# Swaps in a minibinder against a transglycosylase SLT domain-containing protein

The target was a transglycosylase SLT domain-containing protein from Magnoliopsida, possibly a single domain of it.

Target sequence: MQAVADIIVSRHFASKGIRPALLSALAEMSSMRFLDGIGPGSGIMGIPYQTALWLNKDIGFKAYKVKAMEDLSNPFLSMYFGTAYVSWLSQYEGRERTDEFVVQAYLRGPDNVNIQETGPLWVKFQRIVPSYEDLKKMNEGNCTIL

Starting binder sequence: NTLAEVRQILASAAVLYPQASLHIRREYDRRLGRVLRRAGGLSGDELVNAVYDVAEEVFFKMFQEMWEARRRNQ

Modelled complex:
């Protein structure tokens, strides 16, 4: 999961300032929410098929194509379109958005962000994300196979 | 810098590599070896992109094989 996020961010979103740990935390939160009702079209990032299709066809995220719902079962496709959605949300309504907004909007929709109703999602994210930041530091320290 | 980027890609691949079948690991080793043998003729950006292409394409295939295997076992 973290390794997939690292590759996707570095390869396709290098200039966007998106932390791979943020994506891993969203995948965890989406998986916990979707384990009770996850279908084959969600994948590890929990991105709905119709959202991925819209990002692909209408917004123009073209490094991968989405042809069918089951394509999102591949972690690279799910991560690519999950990251694309984060990127799109970070500029929602033409305005640069904080991670606090983006996390809540990713999970509940950008029109449903409300401090009292969706603020607990941000708190949960803040509890989860440090473990993925620590994992990234460990992986960087262990890379010497060359 | 180029070295740091290549190291990061290889670190990410090293996390995924043990999960792969022998077939996928052999494909990764073969394709990575080919890139590294011609590295002296590549710019830094060309090398980084070539290493990313190997890692992303091979491990995309790994996950497709894993998904197909799960379908057969249902």
């Amino acid at each position: 999961m973290q390794a997939v996020a690292d590759i996707i961010v570095s390869r396709h979103f290098a200039s966007k300032g998106i932390r791979p740990a943020l994506l891993s935390a969203l995948a965890e939160m989406s998986s916990m929410r979707f384990l009770d009702g996850i279908g084959p079209g969600s994948g590890i990032m929990g991105i709905p098929y119709q959202t991925a299709l819209w990002l692909n066809k209408d917004i123009g995220f073209k490094a991968y194509k989405v042809k069918a719902m089951e394509d999102l079962s591949n972690p690279f496709l799910s991560m690519y379109f999950g990251t694309a959605y984060v990127s799109w949300l970070s500029q929602y309504e033409g305005r640069e958005r904080t991670d606090e907004f983006v996390v809540q909007a990713y999970l509940r929709g950008p029109d449903n962000v409300n401090i009292q109703e969706t603020g607990p999602l941000w708190v949960k994210f803040q509890r989860i994300v440090p473990s993925y930041e620590d994992l990234k530091k460990m992986n960087e320290g262990n890379c010497t196979i060359l | 810098n180029t070295l740091a980027e290549v190291r990061q890609i290889l670190a990410s691949a090293a996390v995924l590599y043990p999960q792969a079948s022998l077939h996928i690991r052999r494909e990764y080793d073969r394709r990575l070896g080919r890139v590294l043998r011609r590295a002296g003729g590549l710019s830094g950006d060309e090398l980084v992109n070539a290493v990313y292409d190997v890692a992303e394409e091979v491990f995309f295939k790994m996950f497709q094989e894993m998904w197909e295997a799960r379908r057969r076992n249902q």

All structures and binding outcomes here were computed predictions, not measurements.

## 1. W67K

W67K reduced predicted binding relative to the starting design, which served as the reference. Binder Trp67, in helix 3, had rested against target Glu70 and Ser73, and the lysine mutant could not be placed confidently on the target. Although lysine can pair with glutamate, its charge apparently did not make up for losing the broad indole ring.

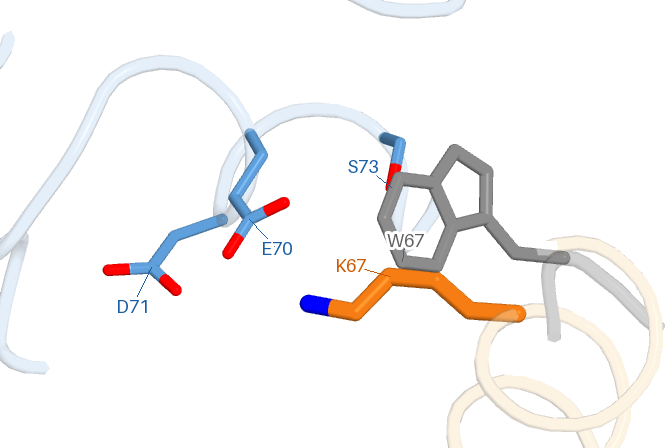
W67K beside target Glu70, Asp71 and Ser73, with the old side chain in gray, the new one in orange and target residues in blue. The close-ups each come from a single predicted structure, whose polar contacts are dashed; a bond that most other predictions lack is treated as absent in the text.

## 2. L10F

The L10F mutant was less likely to bind, by the model, and was set aside. Binder Leu10, in helix 1, had no consistent contact with the target, yet phenylalanine left the bound arrangement uncertain. The contacts did not explain this, though a larger ring may have disturbed the binder's own packing.

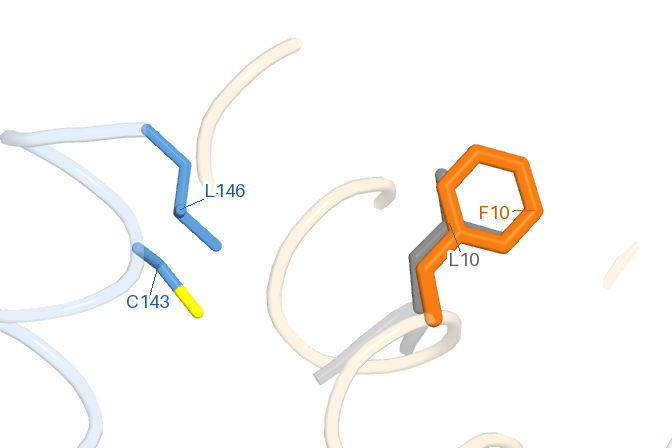
L10F with target Cys143 and Leu146.

## 3. W67R

With W67R, predicted binding was reduced, and the starting design remained the reference. The swap removed the ring that lay against target Glu70 and Ser73, and no reliable complex emerged. Arginine and lysine had now fared alike, suggesting that this site valued tryptophan's packing surface above a flexible positive side chain.

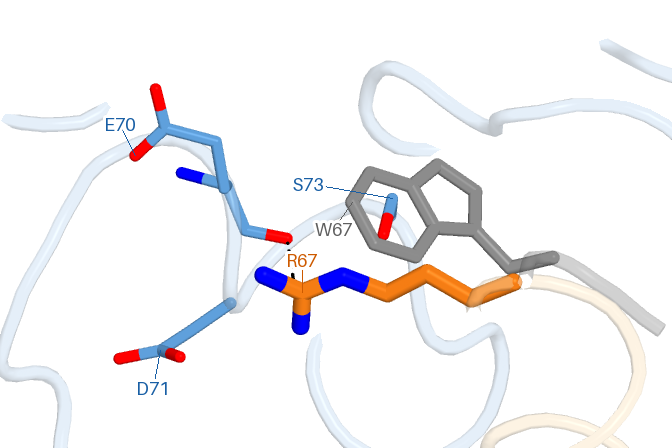
W67R near target Glu70, Asp71 and Ser73.

## 4. L16F

L16F sharply reduced predicted binding and was dropped. Binder Leu16, in helix 1, had nestled against target Ala3, whereas the mutant had no convincing placement. Because both side chains are hydrophobic, the likely problem was shape: a rigid ring may not have fitted where the two helices met.

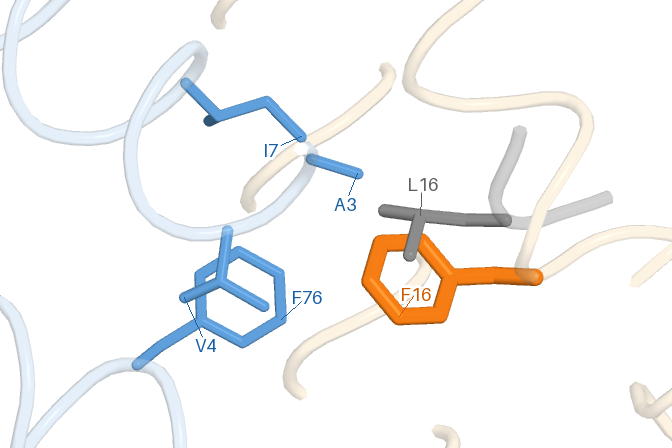
L16F among target Ala3, Val4, Ile7 and Phe76.

## 5. F63W

By the model, F63W made the design far less likely to bind. Binder Phe63, in helix 3, had sat against a nonpolar patch formed by target Val4, Pro75 and Phe76. With tryptophan the complex became uncertain, perhaps because the larger ring system crowded that patch. The reference kept phenylalanine.

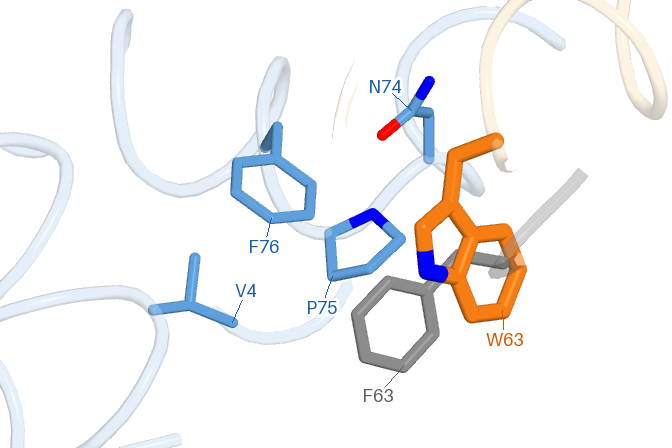
F63W with target Val4, Asn74, Pro75 and Phe76.

## 6. E5R

E5R improved predicted binding, and this mutant became the reference. Neither glutamate nor arginine at this helix 1 position touched the target consistently. Elsewhere, target Ser10 changed hydrogen-bond partners, from binder Tyr52 to binder Gln8. That exchange did not clearly explain the gain, and the charge reversal may have acted indirectly, through electrostatics or helix positioning.

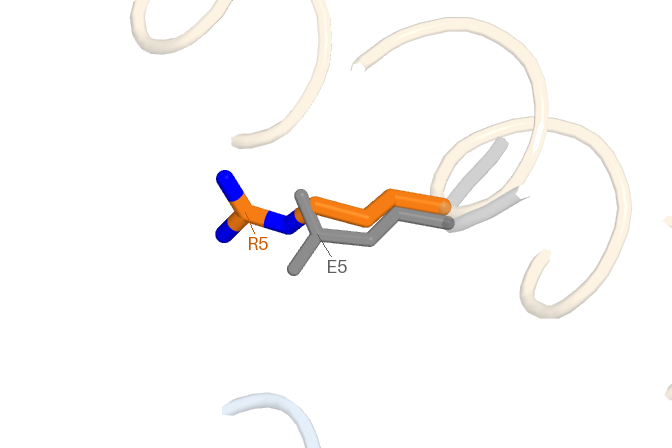
E5R, with no target residue near enough to be drawn.

## 7. L16K

Predicted binding was greatly reduced by L16K, so the E5R reference stood. Leucine had given target Ala3 a nonpolar partner, and the lysine mutant found no dependable docking position. Burying a charge beside a methyl group would be costly. Together with L16F, this suggested that binder position 16 needed both hydrophobicity and a suitable shape.

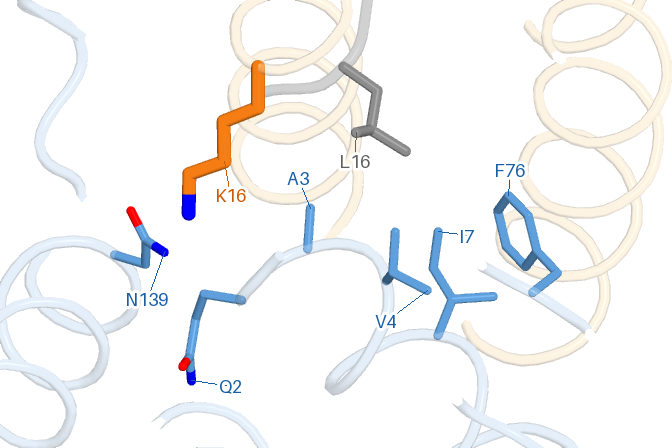
L16K with target Gln2, Ala3, Val4, Ile7, Phe76 and Asn139.

## 8. E56K

The E56K mutant was far less likely to bind, by the model, and was discarded. In the reference, Glu56 on binder helix 3 formed a salt bridge with target Arg11, hydrogen-bonded to target His12 and Tyr64, and lay against target Phe76. Lysine gave no trustworthy complex. It probably broke this polar network while bringing a positive charge close to the target's arginine.

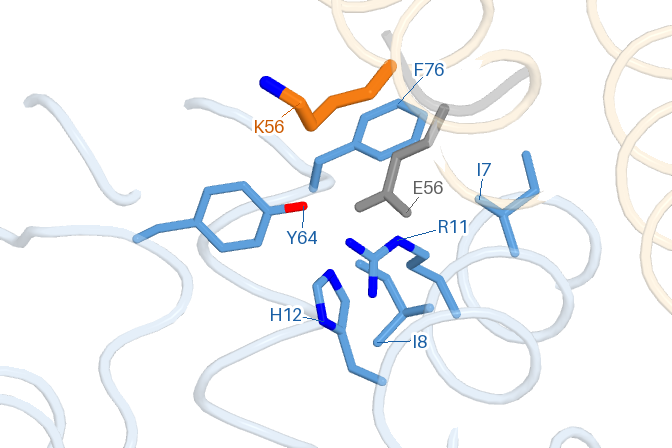
E56K amid target Ile7, Ile8, Arg11, His12, Tyr64 and Phe76.

## 9. F60H

F60H strongly reduced predicted binding and was not kept. Binder Phe60, in helix 3, had pressed against target Tyr64, Asn74, Phe76 and Leu77, with a backbone hydrogen bond to Asn74. The mutant's position on the target was unresolved. Histidine preserved a ring but added polar nitrogens, which presumably suited these largely hydrophobic surroundings poorly.

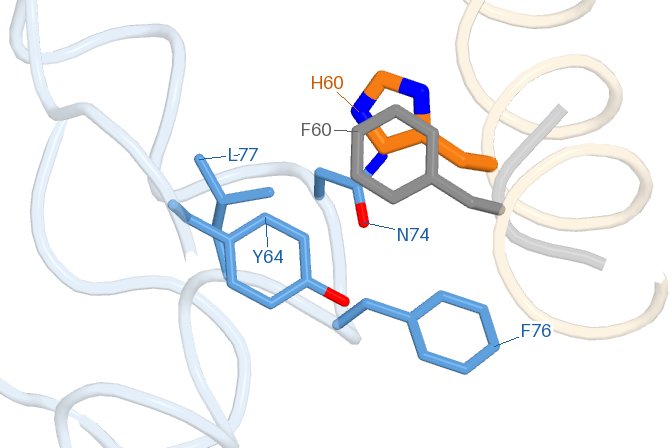
F60H beside target Tyr64, Asn74, Phe76 and Leu77.

## 10. Q8F

After Q8F, predicted binding was essentially unchanged, and the reference retained glutamine. Binder Gln8, in helix 1, had hydrogen-bonded to target Ser10, while phenylalanine instead leaned on target Asp6 and Ser10. Binder Tyr52 regained its hydrogen bond to that serine, but binder Phe63 lost touch with target Val4. The gains and losses may have roughly cancelled.

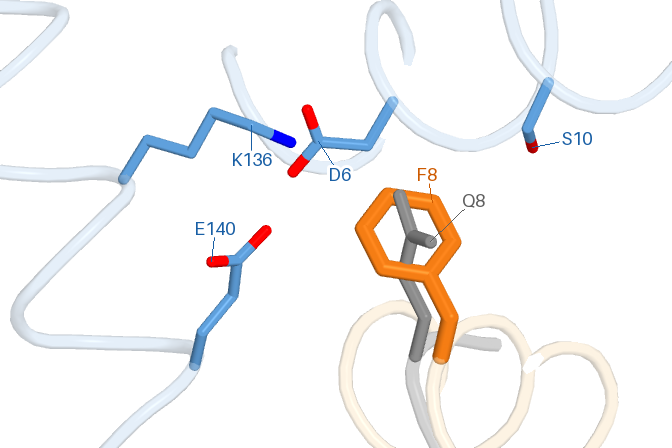
Q8F with target Asp6, Ser10, Lys136 and Glu140.

## 11. E56N

E56N left the design much less likely to bind, by the model, so binder Glu56 stayed. No credible bound arrangement was found. Asparagine can form hydrogen bonds, but it lacks the charge for a salt bridge with target Arg11 and may have been too short to reach target His12 and Tyr64. Both swaps at this position pointed to a need for glutamate's negative charge, and possibly its length.

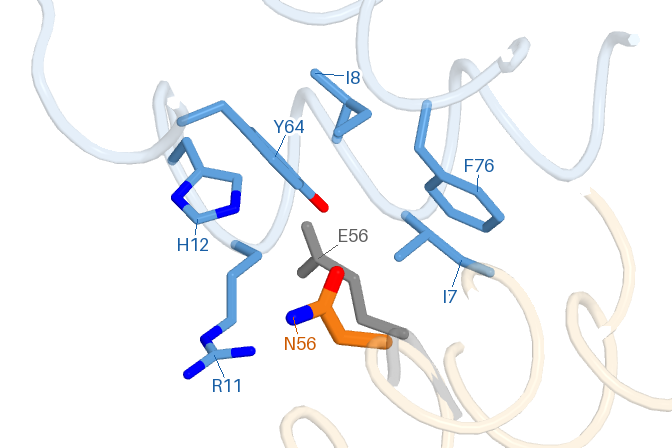
E56N overlaid on the earlier design's pose, with target Ile7, Ile8, Arg11, His12, Tyr64 and Phe76.

## 12. F60I

Predicted binding was improved by F60I, which joined E5R in the reference. Isoleucine kept the packing against target Tyr64 and Phe76 and the backbone hydrogen bond to target Asn74, but no longer packed against Asn74 or Leu77. Meanwhile, binder Leu16 reached target Val4, binder Glu56 met target Ile7, and the hydrogen bond to target Ser10 passed from binder Gln8 back to Tyr52.

A smaller side chain that stayed nonpolar, unlike histidine, may have let the rest of the binder settle more snugly. A swap can give up local contacts and still help the interface as a whole.

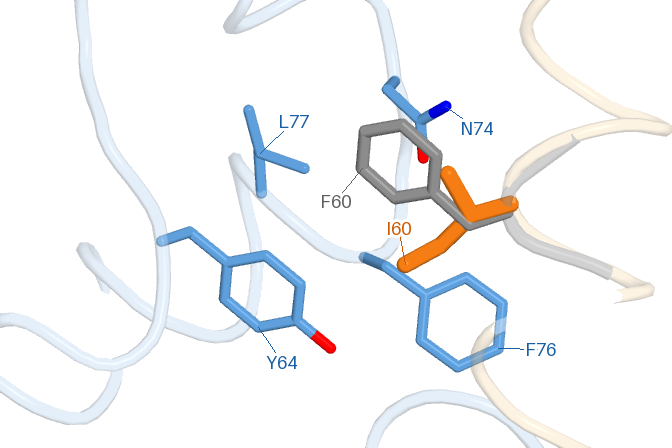
F60I among target Tyr64, Asn74, Phe76 and Leu77.

## 13. A55V

A55V greatly improved predicted binding and was carried forward with E5R and F60I. Binder Ala55, in helix 3, had made no lasting target contact, and valine only grazed target Ile7. Elsewhere, binder Glu56 gained packing against target Arg11, and binder Arg71 formed a salt bridge with target Glu70. Valine's own contact seemed too slight to explain so large a gain, so its added bulk may have adjusted how the helix sat.

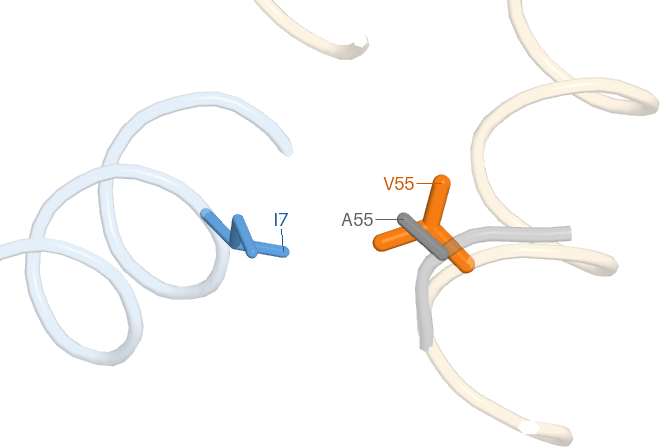
A55V next to target Ile7.

## 14. L16H

The model rated L16H far less likely to bind than the new reference, and it was dropped. Binder Leu16 had fitted against target Ala3, Val4 and Phe76, but histidine merely brushed Ala3 and Val4. Binder Phe63 lost target Met1 and, along with binder Met66 and Trp67, picked up target Ile38, suggesting a shifted interface. As with phenylalanine and lysine, the replacement apparently could not supply leucine's nonpolar fit.

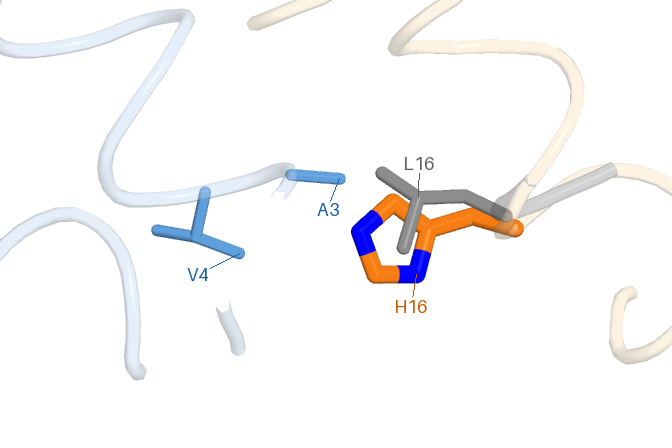
L16H with target Ala3 and Val4, the old binder overlaid on the new pose.

## 15. I60L

I60L left predicted binding about the same, so isoleucine stayed. Leucine preserved the packing against target Tyr64 and Phe76 and the backbone hydrogen bond to target Asn74. Binder Leu16, Glu56 and Phe63 lost packing against target Phe76, Arg11 and Met1, respectively, at little apparent cost. Position 60 seemed to favor a medium-sized aliphatic side chain, wherever it branched.

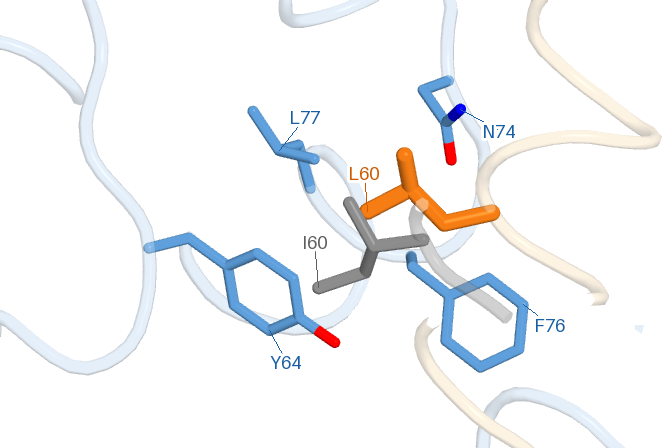
I60L near target Tyr64, Asn74, Phe76 and Leu77.

## 16. Y52S

Y52S reduced predicted binding and was not adopted. Binder Tyr52, in helix 3, had stretched across target Ile7, Ser10 and Arg11 and hydrogen-bonded to Ser10, whereas serine touched only Arg11. Binder Glu56 also lost its packing against that arginine. In helix 1, binder Arg5 gained a hydrogen bond to the backbone of target Ser10 and contact with target Ala14, while binder Gln8 met target Asp6. These additions apparently could not replace the tyrosine.

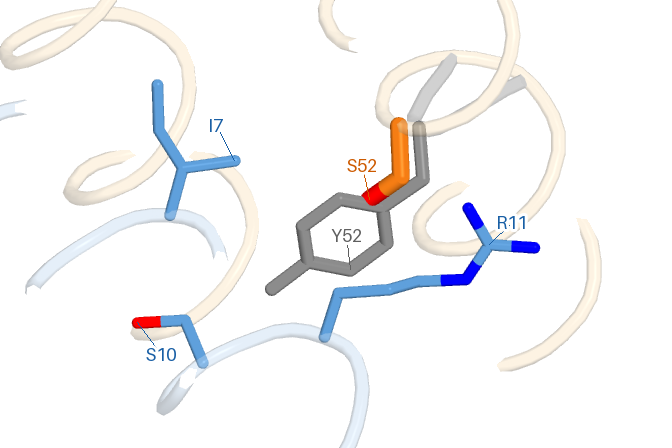
Y52S beside target Ile7, Ser10 and Arg11.

## 17. Y52E

With Y52E, the design was far less likely to bind, by the model, and the reference held. Glutamate might in principle have paired with target Arg11, but the mutant had no well-defined placement. Like serine, it lacked a ring to cover target Ile7 and Ser10. Its charge, close to binder Asp53 and Glu56, may have added a further penalty.

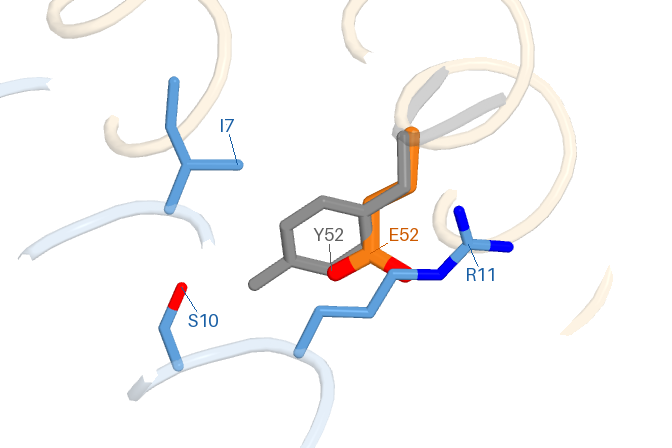
Y52E overlaid on the earlier design's pose, with target Ile7, Ser10 and Arg11.

## 18. L10V

Predicted binding was effectively unchanged by L10V, and the reference kept leucine. Neither side chain engaged the target consistently. Set beside L10F, this suggested that binder position 10 tolerated a smaller aliphatic residue more readily than a bulky ring.

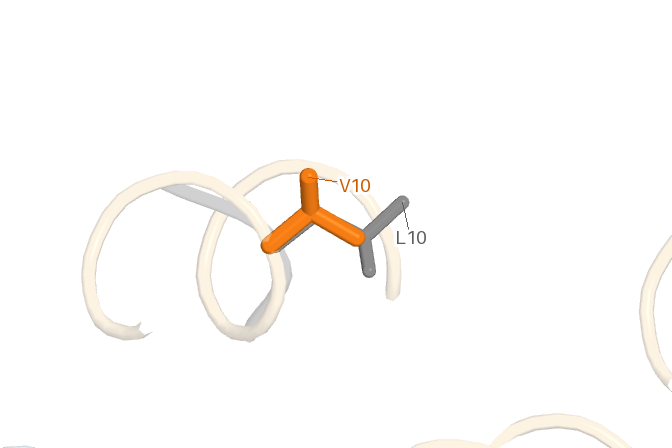
L10V, with no target residue close enough to appear.

## The final design and what the target favored

The best design was mutant 13, carrying E5R, A55V and F60I. By the model, it was far more likely to bind than the starting design, and its interface was predicted with confidence.

Final binder sequence: NTLARVRQILASAAVLYPQASLHIRREYDRRLGRVLRRAGGLSGDELVNAVYDVVEEVFIKMFQEMWEARRRNQ

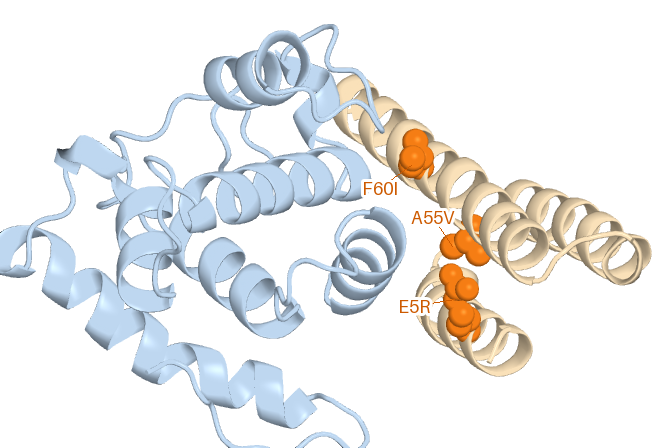
The whole final complex, with the target in pale blue, the binder in pale orange and side chains that differ from the start as orange spheres.

Binder helix 3 carried most of the interface. Toward one end, the predictions favored polar partners for target Arg11: a hydrogen bond from binder Asn49 and salt bridges from binder Asp53 and Glu56, the last also hydrogen-bonding to target His12 and Tyr64. Of these, only Glu56 was swapped, and both a neutral and a positive replacement sharply reduced predicted binding. Nearby, binder position 52 did best with tyrosine, which offered a ring for packing and a hydrogen bond to target Ser10.

Around target Phe76, the predictions favored carefully sized hydrophobic side chains on the binder: leucine at 16, isoleucine or leucine at 60, and phenylalanine at 63. Binder Ser12, Val15 and Phe59 added packing but went untested. Farther along, binder Trp67 lay against target Ser73, and binder Arg71 paired with target Glu70. Binder Val55 and Arg5 were also favored, despite little or no direct contact.

The predictions argued against larger rings at binder positions 10, 16 and 63, polar or charged side chains at 16 and 60, small or acidic ones at 52, loss of the negative charge at 56, and a positive residue in place of Trp67.